Improving a two-helix minibinder against an Acinetobacter endopeptidase, variant by variant

The target is an endopeptidase from Acinetobacter, possibly a single domain of the full protein. The binder is a minibinder of 78 residues.

Target sequence: MNWYLIWKYKHWIAIAVLSFMYLGQVAYTNHLGGELRTAEAKHQAYIDNQEKLLVLARADAAVKEKQWSEQLLKAERNYNVRIKQIAADAASAQSAADSLSKQLDTAKSRMSTAPRETIIKYVNTSSDILKECVAEYRTLAEAADGHAADAKRLIDAWPSE

Starting binder sequence: DEKEEAIKEIRKYSRRIKDVIDKLEKAKKKLQKLADDGDKDKKNDKKFKETFDEYFDLLEELIDLIKELIEALKKLRQ

Backbone model:
């Protein structure tokens, strides 16, 4: 149980250390190989998903003609529901924009005499916050524009017979 | 007709908002560059203050454009 036992078993200790290092190398190699195969599988799945999205988009474009007469009433009702939802979201956004406008007027007065470092902190913070806010409003505006264009396209394509 | 005009306004304001955001980014980078320069004499300080005034004017314009976009969205409801 002291250094004599260590000396007597030195060959077994060396074998155990080498075996542990070898098993560690094998486990690491298997882990690394698994990660590579997983990355390749994820890449192929991404490609397959993009192809599915393209096929679905083309199928939707090609087949919507068949559903035209049945979907016109649904599109009008869905358009009205979505417009009400957009109007409700816009009212909330209007309140936030009014609050931001008031805060901006206050900040303008305070920043006119502020040190340069304070102005830079304000610029960095306000820029990041506004980018996030504008991205949300732009998404809302694009959704409203897309719904209106889809409804108009349905109405314009209505058969006159 | 009111819905078609609202859609035109939405497209108009969305495009203007994108332009203002691009200008805000340029002004922010200019402010950071002026703050990072070791030359902090009166020319640098004057240019810094002018650039901040421009940044602030762009912020005010952006908020006004967002308000106009929101009004155009309300018109879609009729």
């Amino acid at each position: 149980m002291n250094w004599y036992l260590i000396w007597k078993y030195k060959h077994w200790i060396a074998i155990a250390v080498l075996s542990f290092m070898y098993l560690g190398q094998v486990a690491y190699t298997n882990h690394l190989g698994g990660e590579l195969r997983t990355a390749e599988a994820k890449h192929q799945a991404y490609i397959d998903n993009q192809e599915k999205l393209l096929v679905l988009a083309r199928a939707d474009a090609a087949v919507k003609e068949k559903q035209w007469s049945e979907q016109l009433l649904k599109a009008e009702r869905n358009y009205n529901v979505r417009i009400k939802q957009i109007a409700a979201d816009a009212a909330s956004a209007q309140s936030a924009a009014d609050s931001l406008s008031k805060q901006l007027d206050t900040a303008k007065s305070r920043m006119s005499t502020a040190p340069r470092e304070t102005i830079i902190k304000y610029v960095n913070t306000s820029s990041d916050i506004l980018k996030e806010c504008v991205a949300e409003y732009r998404t809302l505006a694009e959704a409203a524009d897309g719904h209106a264009a889809d409804a108009k396209r349905l109405i314009d394509a209505w058969p006159s017979e | 007709d009111e819905k078609e005009e609202a859609i035109k306004e939405i497209r108009k304001y969305s495009r203007r908002i994108k332009d203002v955001i691009d200008k805000l980014e340029k002004a922010k980078k200019k402010l950071q560059k002026l703050a990072d320069d070791g030359d902090k004499d009166k020319k640098n300080d004057k240019k810094f203050k002018e650039t901040f005034d421009e940044y602030f004017d762009l912020l005010e314009e952006l908020i006004d454009l967002i308000k106009e976009l929101i009004e155009a969205l309300k018109k879609l409801r009729q």

The site lies along helices of the target, roughly from Tyr79 to Met111 and from Arg116 to Ala148. Much of it is greasy or small: isoleucines, leucines, valines and many alanines. Charged and polar residues such as Asp98, Arg116, Lys131 and Asp145 are scattered among them. The binder lays two helices here. Helix 1 runs mainly beside the target's second stretch, while helix 2 touches both. Every structure here is a model, and every effect on binding is a computed judgement from how a structure predictor scored the interface, not a laboratory measurement.

Each variant below is built on the reference, meaning the best design so far, and replaces it only if it is predicted to bind better.

The first variant has two mutations in the starting design: leucine in place of Ile21 and alanine in place of Arg77. On helix 1, Ile21 sits against the target's Val134. Near the end of helix 2, Arg77 lies along Ile83. This variant is predicted to outperform the reference in binding the target, and both mutations are carried forward. Leu21 keeps the Val134 contact, while Ala77 only grazes Ile83, Lys84 and Ala87. Nearby, the binder's Leu73 now reaches Ala90. One possible reason is that alanine removes a positive charge close to the target's Lys84, but the two mutations are not separated.

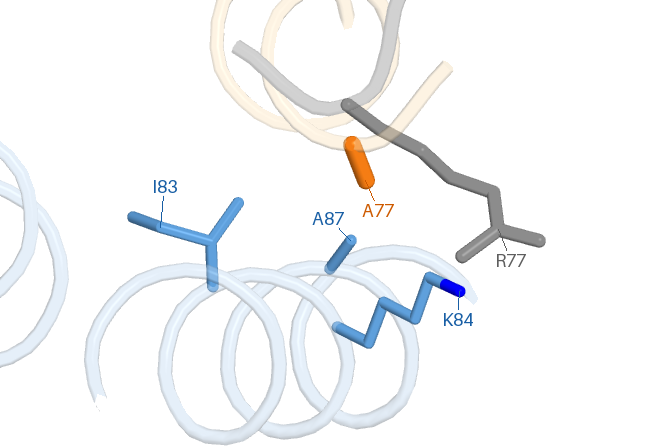
Alanine (orange) in place of the binder's Arg77 (gray), beside the target's Ile83, Lys84 and Ala87 (blue). The close-ups each come from a single predicted structure, whose polar contacts are dashed; the text follows the consensus of the predictions, so the two can differ.

Next come valine in place of Ile10 and serine in place of Asp45. Ile10, on helix 1, rests against the target's Ala141. Asp45, at the start of helix 2, makes only slight contact with Arg116 in this reference. The pair is predicted to leave the binder no more or less sticky toward the target, so the reference stands. Val10 still meets Ala141, and Ser45 still grazes Arg116. Valine is only slightly smaller than isoleucine and just as greasy, which probably explains how little changes there.

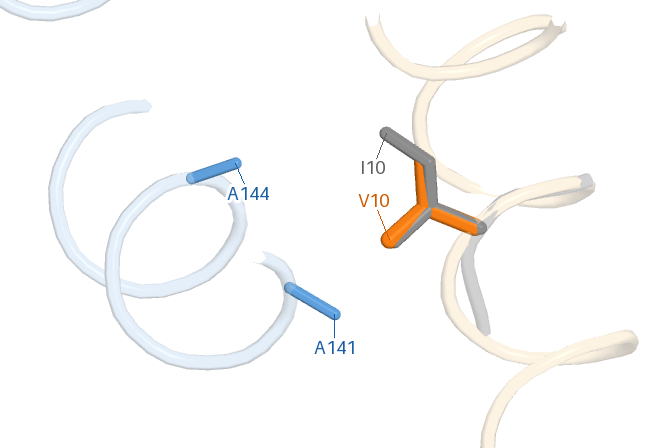
Valine in place of the binder's Ile10, near the target's Ala141 and Ala144.

The third variant puts aspartate in place of Phe48 and tryptophan in place of Tyr55, both on helix 2. Phe48 covers the target's Arg116, Ile119 and Ile120. Tyr55 lies against Val123 and hydrogen-bonds to Ser126 and to the backbone of Val123. With both mutations, interaction with the target is predicted to be strongly disfavoured, and the reference stays. The model no longer places either new side chain reliably. A charged aspartate is probably a poor replacement for an aromatic ring beside two isoleucines, though the share due to Trp55 is unknown.

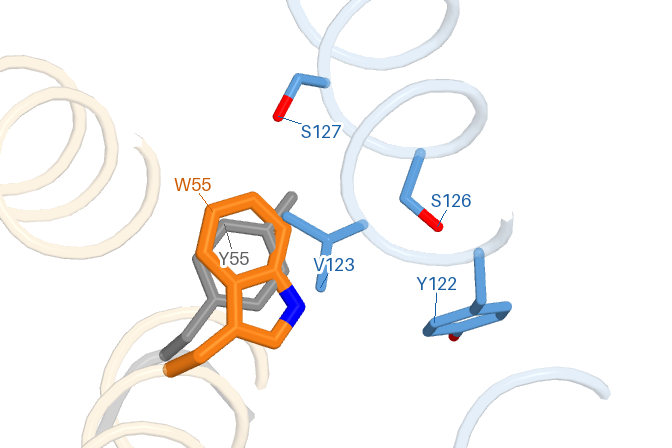
Tryptophan in place of the binder's Tyr55, with the target's Tyr122, Val123, Ser126 and Ser127.

Now serine replaces Gly38, in the loop between the helices, and glutamate replaces Asp45. The backbone of Gly38 hydrogen-bonds to the target's Arg116, which Asp45 touches lightly. Modelling suggests that the binder retains its affinity for the target, and the reference is unchanged. Ser38 has no lasting contact, and Glu45 touches Arg116 as lightly as aspartate did. Glutamate keeps the negative charge, so a similar result at position 45 is unsurprising.

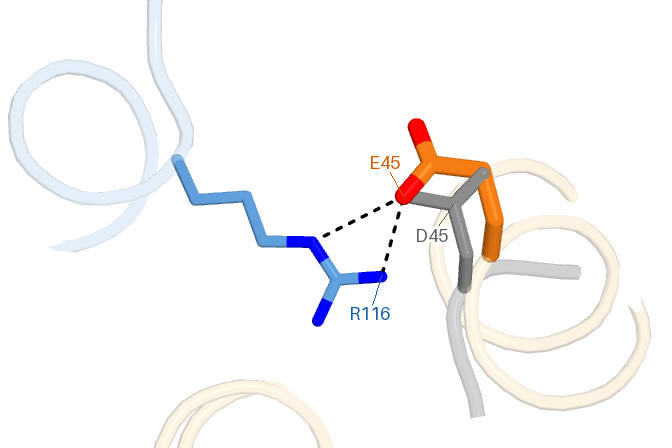
Glutamate in place of the binder's Asp45, near the target's Arg116.

A single mutation follows: arginine in place of Lys49, a helix 2 residue with no lasting contact with the target. This variant is predicted to keep the affinity of the reference, which remains in place. Arg49 does gain a hydrogen bond to the backbone of the target's Ala114. Both side chains are long and positively charged, and the extra bond seems to add little by itself.

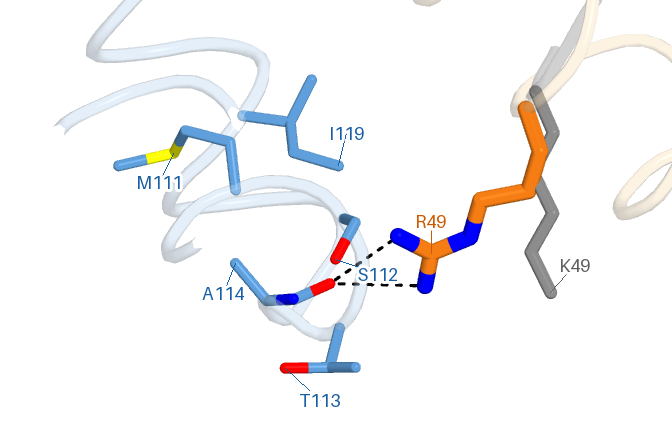
Arginine in place of the binder's Lys49, around the target's Met111, Ser112, Thr113, Ala114 and Ile119.

Three mutations come together next: tyrosine in place of Ile7, glutamate in place of Asn44 and histidine in place of Ile70. Ile7 rests against the target's Ala148. Asn44 hydrogen-bonds to Arg116 through both its side chain and its backbone. Ile70 sits among Ala90, Gln94 and Tyr137. The triple variant is predicted to match the reference, which is kept. Tyr7 adds a hydrogen bond to Tyr79 and contact with Ala144, and His70 adds one to Tyr137, while Glu44 keeps only slight contact with Arg116. The new bonds may offset the lost ones, though the contacts cannot prove it.

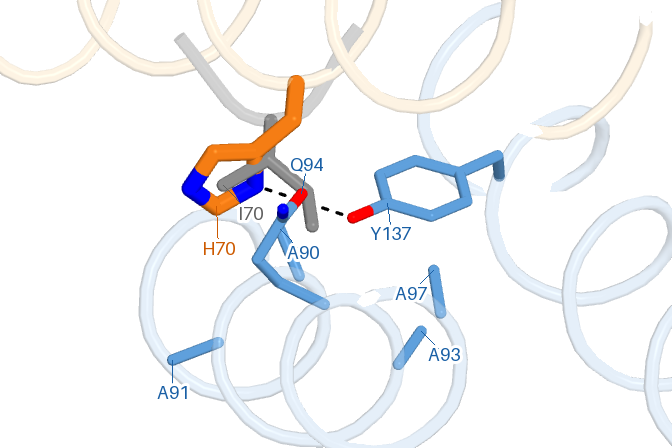
Histidine in place of the binder's Ile70, near the target's Ala90, Ala91, Ala93, Gln94, Ala97 and Tyr137.

The next variant carries tyrosine in place of Lys28 and methionine in place of Phe52. Lys28, on helix 1, lies against the target's Val123 and Asn124, uncomfortably close to the like-charged Lys131. Phe52, on helix 2, fills a space lined by Met111, Ile119 and Val123. Together these mutations are predicted to make the binder less sticky toward the target, and neither is kept. Tyr28 gains contact with Ser127 and a hydrogen bond to Asn124, but Met52 holds only Ile119. Losing the aromatic ring at position 52 is a plausible cause, although the variant does not isolate it.

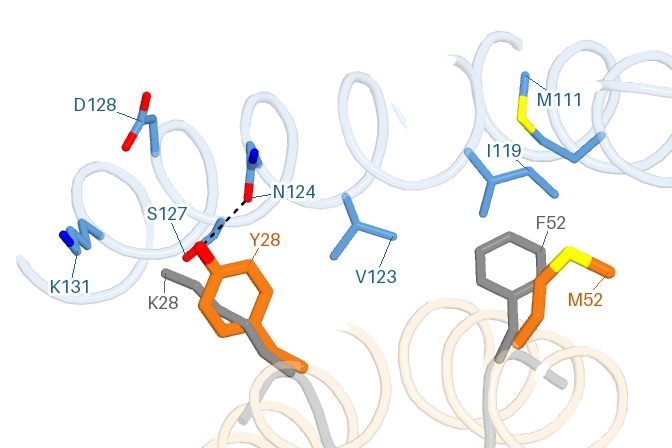
Tyrosine in place of the binder's Lys28 and methionine in place of Phe52, near the target's Met111, Ile119, Val123 and Asn124.

Here serine replaces Leu31 and asparagine replaces Asp39. Leu31, late in helix 1, presses on the target's Val123, and Asp39, in the loop, leans on Arg116. Under this variant, interaction with the target is predicted to be disfavoured, so the reference stays. Ser31 merely grazes Ile120 and Val123, and Asn39 has only a light touch on Arg116. A small polar serine probably suits this greasy patch less well than leucine, but Asn39 also gives up a negative charge near an arginine.

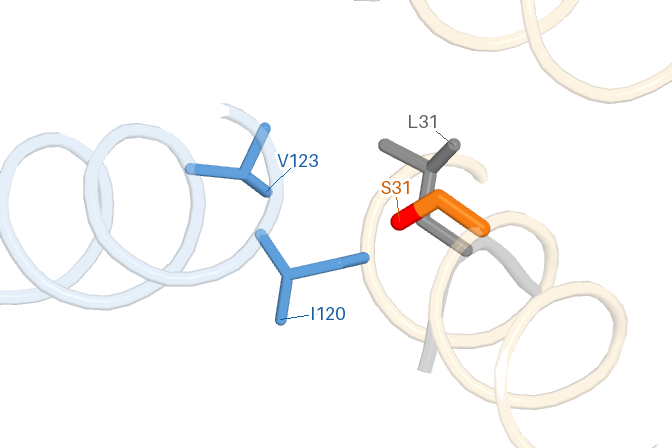
Serine in place of the binder's Leu31, near the target's Ile120 and Val123.

Position 31 changes again, now to glutamine, along with tyrosine in place of Lys74. Leu31 still presses on the target's Val123. Lys74, on helix 2, lies against Ala91 and hydrogen-bonds to Gln94. Modelling suggests that the binder loses affinity for the target, and both mutations are dropped. Gln31 only skims Ile119 and Val123, while Tyr74 loses the Gln94 bond and makes slight contact with Ala90. Glutamine is longer than serine but still polar, which again may fit poorly beside valine. The part played by Tyr74 remains open.

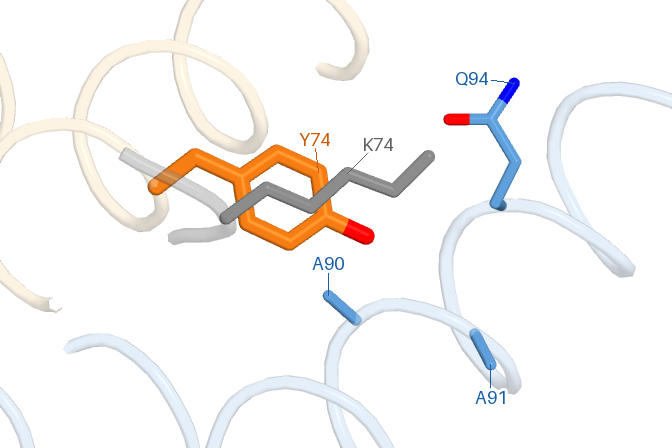
Tyrosine in place of the binder's Lys74, near the target's Ala90, Ala91 and Gln94.

Tyrosine now takes the place of Phe48, and arginine that of Lys67. Phe48 covers the target's Arg116, Ile119 and Ile120. Lys67, on helix 2, touches Ala97, forms a salt bridge with Asp98 and hydrogen-bonds to Ser101. This variant is predicted to lose affinity for the target, and the reference holds. Tyr48 no longer reaches Ile120, and Arg67 keeps both polar bonds but not the contact with Ala97. Tyrosine's added hydroxyl may be unwelcome beside isoleucine, yet the two mutations cannot be told apart.

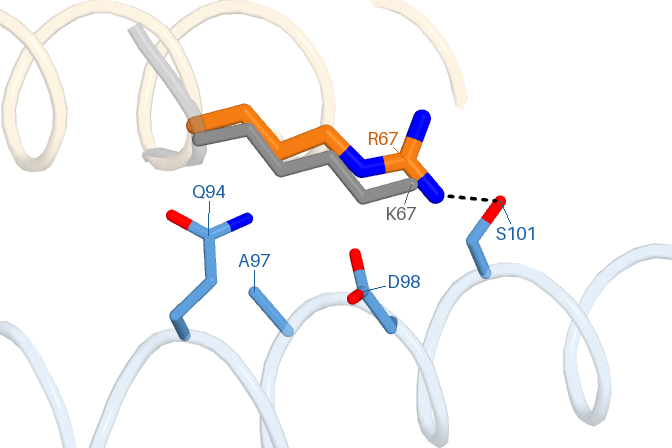
Arginine in place of the binder's Lys67, near the target's Gln94, Ala97, Asp98 and Ser101.

Proline in place of Glu25 is paired with leucine in place of Ile70. Glu25, on helix 1, forms a salt bridge with the target's Lys131, and Ile70 sits among Ala90, Gln94 and Tyr137. The variant is predicted to match the reference in binding the target, so nothing is carried forward. Pro25 makes no lasting contact, while Leu70 keeps its neighbours and adds Ala93. Leucine and isoleucine are equally greasy and alike in size, which fits the steady result at position 70. The contacts do not explain why losing the salt bridge costs so little.

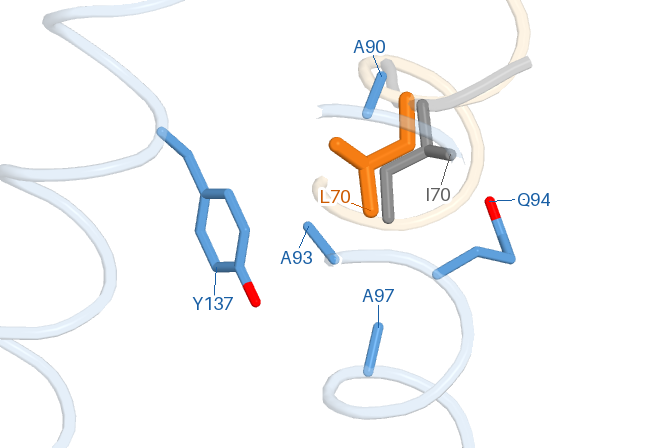
Leucine in place of the binder's Ile70, near the target's Ala90, Ala93, Gln94, Ala97 and Tyr137.

Leucine next replaces Phe48, and alanine replaces Lys67. As before, Phe48 covers the target's Arg116, Ile119 and Ile120, and Lys67 bonds to Asp98 and Ser101. The pair is predicted to render the binder less sticky toward the target, and the reference is retained. Leu48 keeps all three neighbours, but Ala67 touches nothing lastingly. The whole binder also shifts, and Arg11 loses its salt bridge with Asp145. Alanine can replace neither the charge nor the reach of lysine, a likely part of the loss.

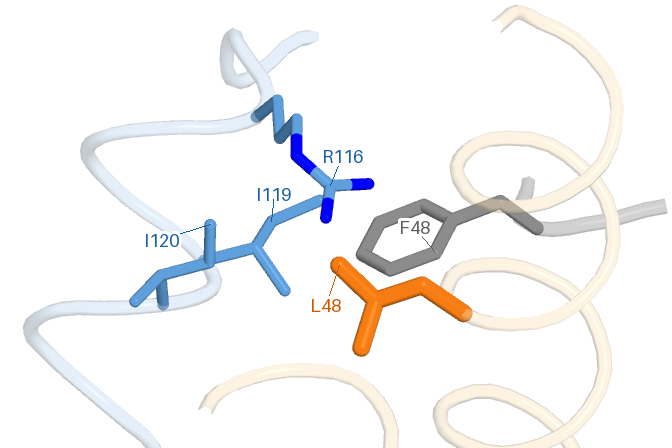
Leucine in place of the binder's Phe48, near the target's Arg116, Ile119 and Ile120.

A single mutation puts alanine in place of Leu62, a helix 2 residue that rests against the target's Leu130 and Val134. Interaction with the target is predicted to be favoured, and Ala62 joins the reference. It keeps Leu130 but gives up Val134. Meanwhile the binder's Leu21 reaches Leu130, and its Leu59 reaches Tyr122. The smaller side chain may leave room for these neighbours to settle in, and here the effect belongs to one mutation.

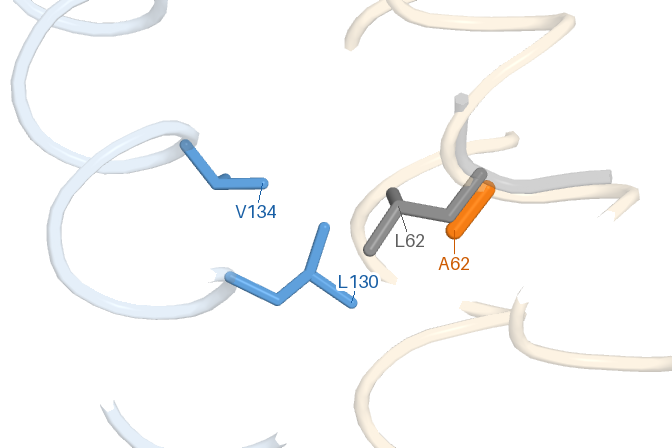
Alanine in place of the binder's Leu62, near the target's Leu130 and Val134.

Histidine in place of Gln32 and phenylalanine in place of Leu69 follow. Gln32, on helix 1, hydrogen-bonds to the target's Asn124, and Leu69, on helix 2, lies against Tyr137. Modelling suggests that the binder retains its affinity for the target, and the reference stays as it was. His32 preserves the bond to Asn124. Phe69 keeps Tyr137 and adds Ala141, while the binder's Ile66 and Ile70 each lose a contact. These small exchanges may roughly cancel.

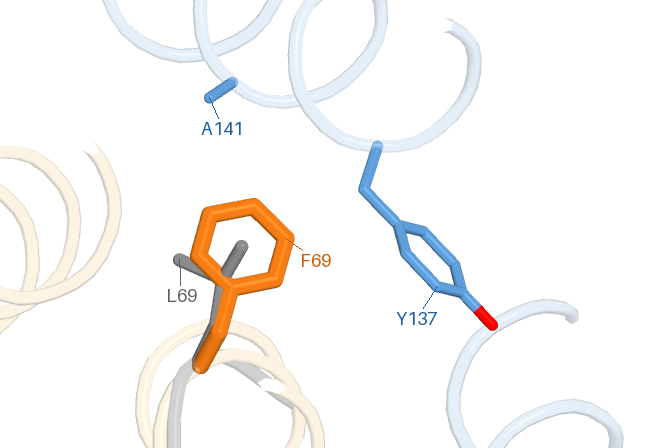
Phenylalanine in place of the binder's Leu69, near the target's Tyr137 and Ala141, in the variant that also carries His32.

Phenylalanine in place of Leu69 is then tried alone, starting from the same contact with the target's Tyr137. The variant is predicted to keep the affinity of the reference, which does not change. Phe69 again spans Tyr137 and Ala141, and Leu73 gains Leu140, but Ile66 loses Val134. Both side chains are greasy, so the larger ring appears tolerated rather than needed.

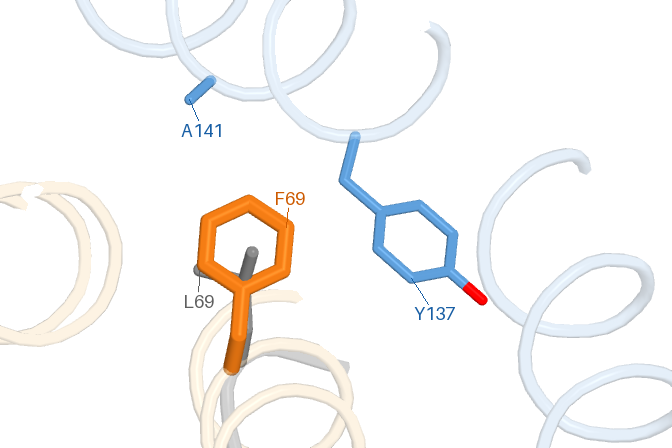
Phenylalanine alone in place of the binder's Leu69, near the target's Tyr137 and Ala141.

The same Phe69 mutation is now joined by tyrosine in place of Leu76. Leu69 lies against the target's Tyr137, and Leu76, near the end of helix 2, against Ile83. The pair is predicted to outperform the reference in binding the target, and both mutations are carried forward. Tyr76 rests against Ala144, His147 and Ala148, with hydrogen bonds to His147 and to the backbone of Ala148. Because Phe69 alone changes little, Tyr76 probably brings most of the gain, offering both an aromatic surface and a polar hydroxyl.

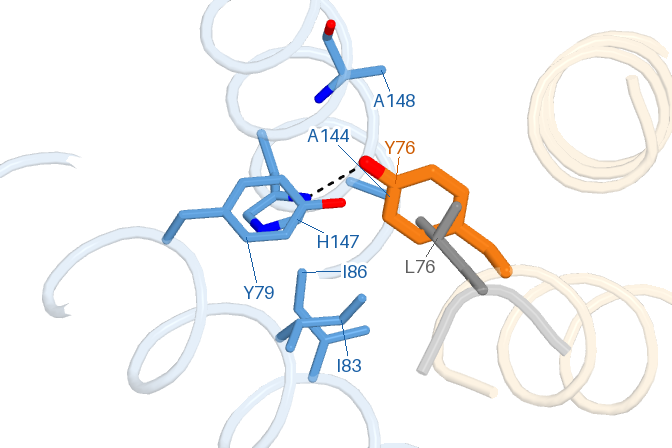
Tyrosine in place of the binder's Leu76, near the target's Ile83, Ala144, His147 and Ala148.

Glutamate in place of Asp45 returns, with alanine in place of Ile66. In the current reference Asp45 forms a salt bridge with the target's Arg116, and Ile66, on helix 2, only grazes Ala97 and Leu130. The variant is predicted to be no more or less sticky toward the target, and the reference holds. Glu45 touches Arg116 lightly, while Ala66 settles against Tyr137. Since Ile66 had little contact to lose, trimming it may cost little.

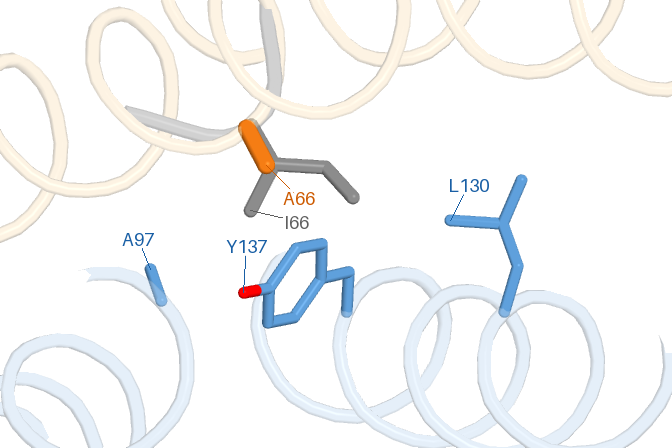
Alanine in place of the binder's Ile66, near the target's Ala97, Leu130 and Tyr137.

Three mutations arrive together: leucine in place of Ile7, leucine in place of Ser14 and valine in place of Leu73. Ile7 rests against the target's Ala144 and Ala148, Ser14 grazes Ala141, and Leu73 lies against Leu140. With all three, interaction with the target is predicted to be favoured, and they enter the reference. Leu7 keeps only Ala144, Leu14 now covers Tyr137 and Arg138, and Val73 touches Ala90 as well as Leu140. Replacing a polar serine with a larger, greasy leucine is a plausible contributor, but no variant separates the three.

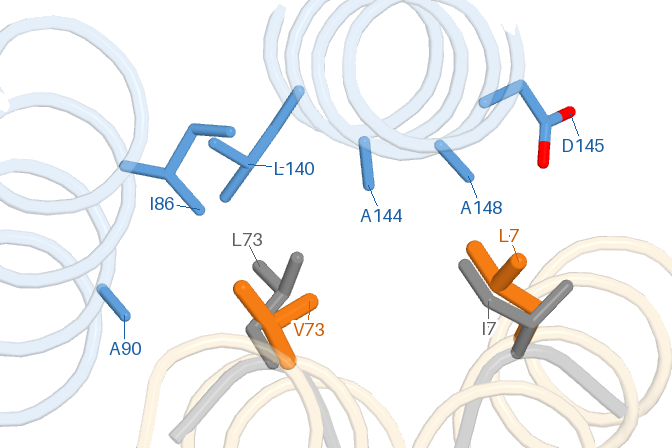
Leucine in place of the binder's Ile7 and valine in place of Leu73, near the target's Ala90, Leu140, Ala144 and Ala148.

Leucine in place of Ile70 is tested by itself, where isoleucine rests against the target's Ala93 and Gln94. Modelling suggests that the binder retains its affinity for the target, so Ile70 stays. Leu70 adds contact with Tyr137, and the binder's Lys67 gains a salt bridge with Asp98. Swapping two greasy side chains of similar size seems nearly neutral here, even with the added contacts.

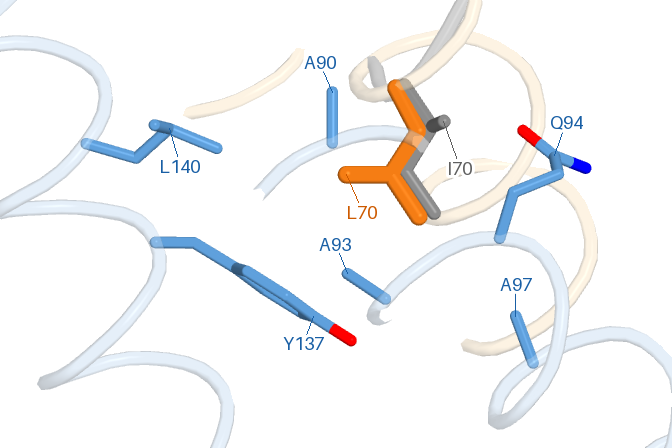
Leucine in place of the binder's Ile70, near the target's Ala93, Gln94 and Tyr137.

With every variant told, the best design is the reference that carries Leu7, Leu14, Leu21, Ala62, Phe69, Val73, Tyr76 and Ala77. It is predicted to bind far better than the starting design, and its modelled interface is confident.

Final binder sequence: DEKEEALKEIRKYLRRIKDVLDKLEKAKKKLQKLADDGDKDKKNDKKFKETFDEYFDLLEEAIDLIKEFIEAVKKYAQ

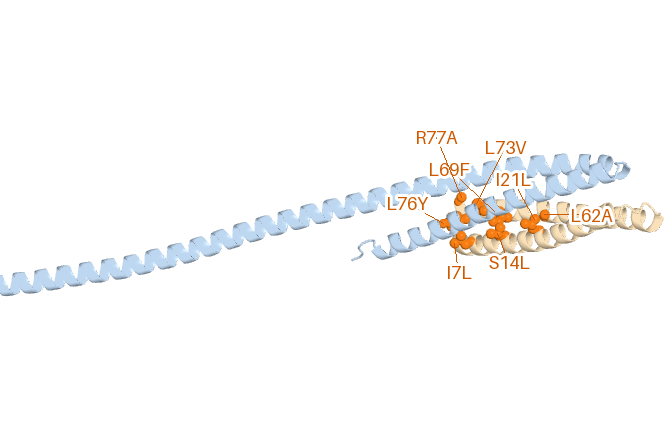
The whole modelled complex, with the target in pale blue, the binder in pale orange and the side chains that differ from the start as orange spheres.

What does this target want from a binder? The predictions favor greasy side chains facing its greasy surface. On helix 2, Phe48 and Phe52 cover the patch around Met111, Ile119 and Ile120. Every variant that changes either one is predicted to do worse, though always with a second mutation present. On helix 1, Leu31 is best left greasy beside Val123, since both polar replacements coincide with losses, again in company.

Size matters too. Alanine at position 62 is the clearest case, because it helps alone. Tyrosine at position 76 appears to suit the area around His147, where it can combine ring contact with hydrogen bonds. Positions 69 and 70 accept changes between greasy side chains with little predicted effect.

Among charged residues, Lys67 looks worth keeping near Asp98 and Ser101, although both of its replacements came alongside changes to Phe48. Position 45 tolerates serine or glutamate, so its salt bridge with Arg116 seems dispensable. The predictions advise against placing charged or polar groups on the greasy patches, and against assuming that one more contact or a larger side chain must strengthen binding.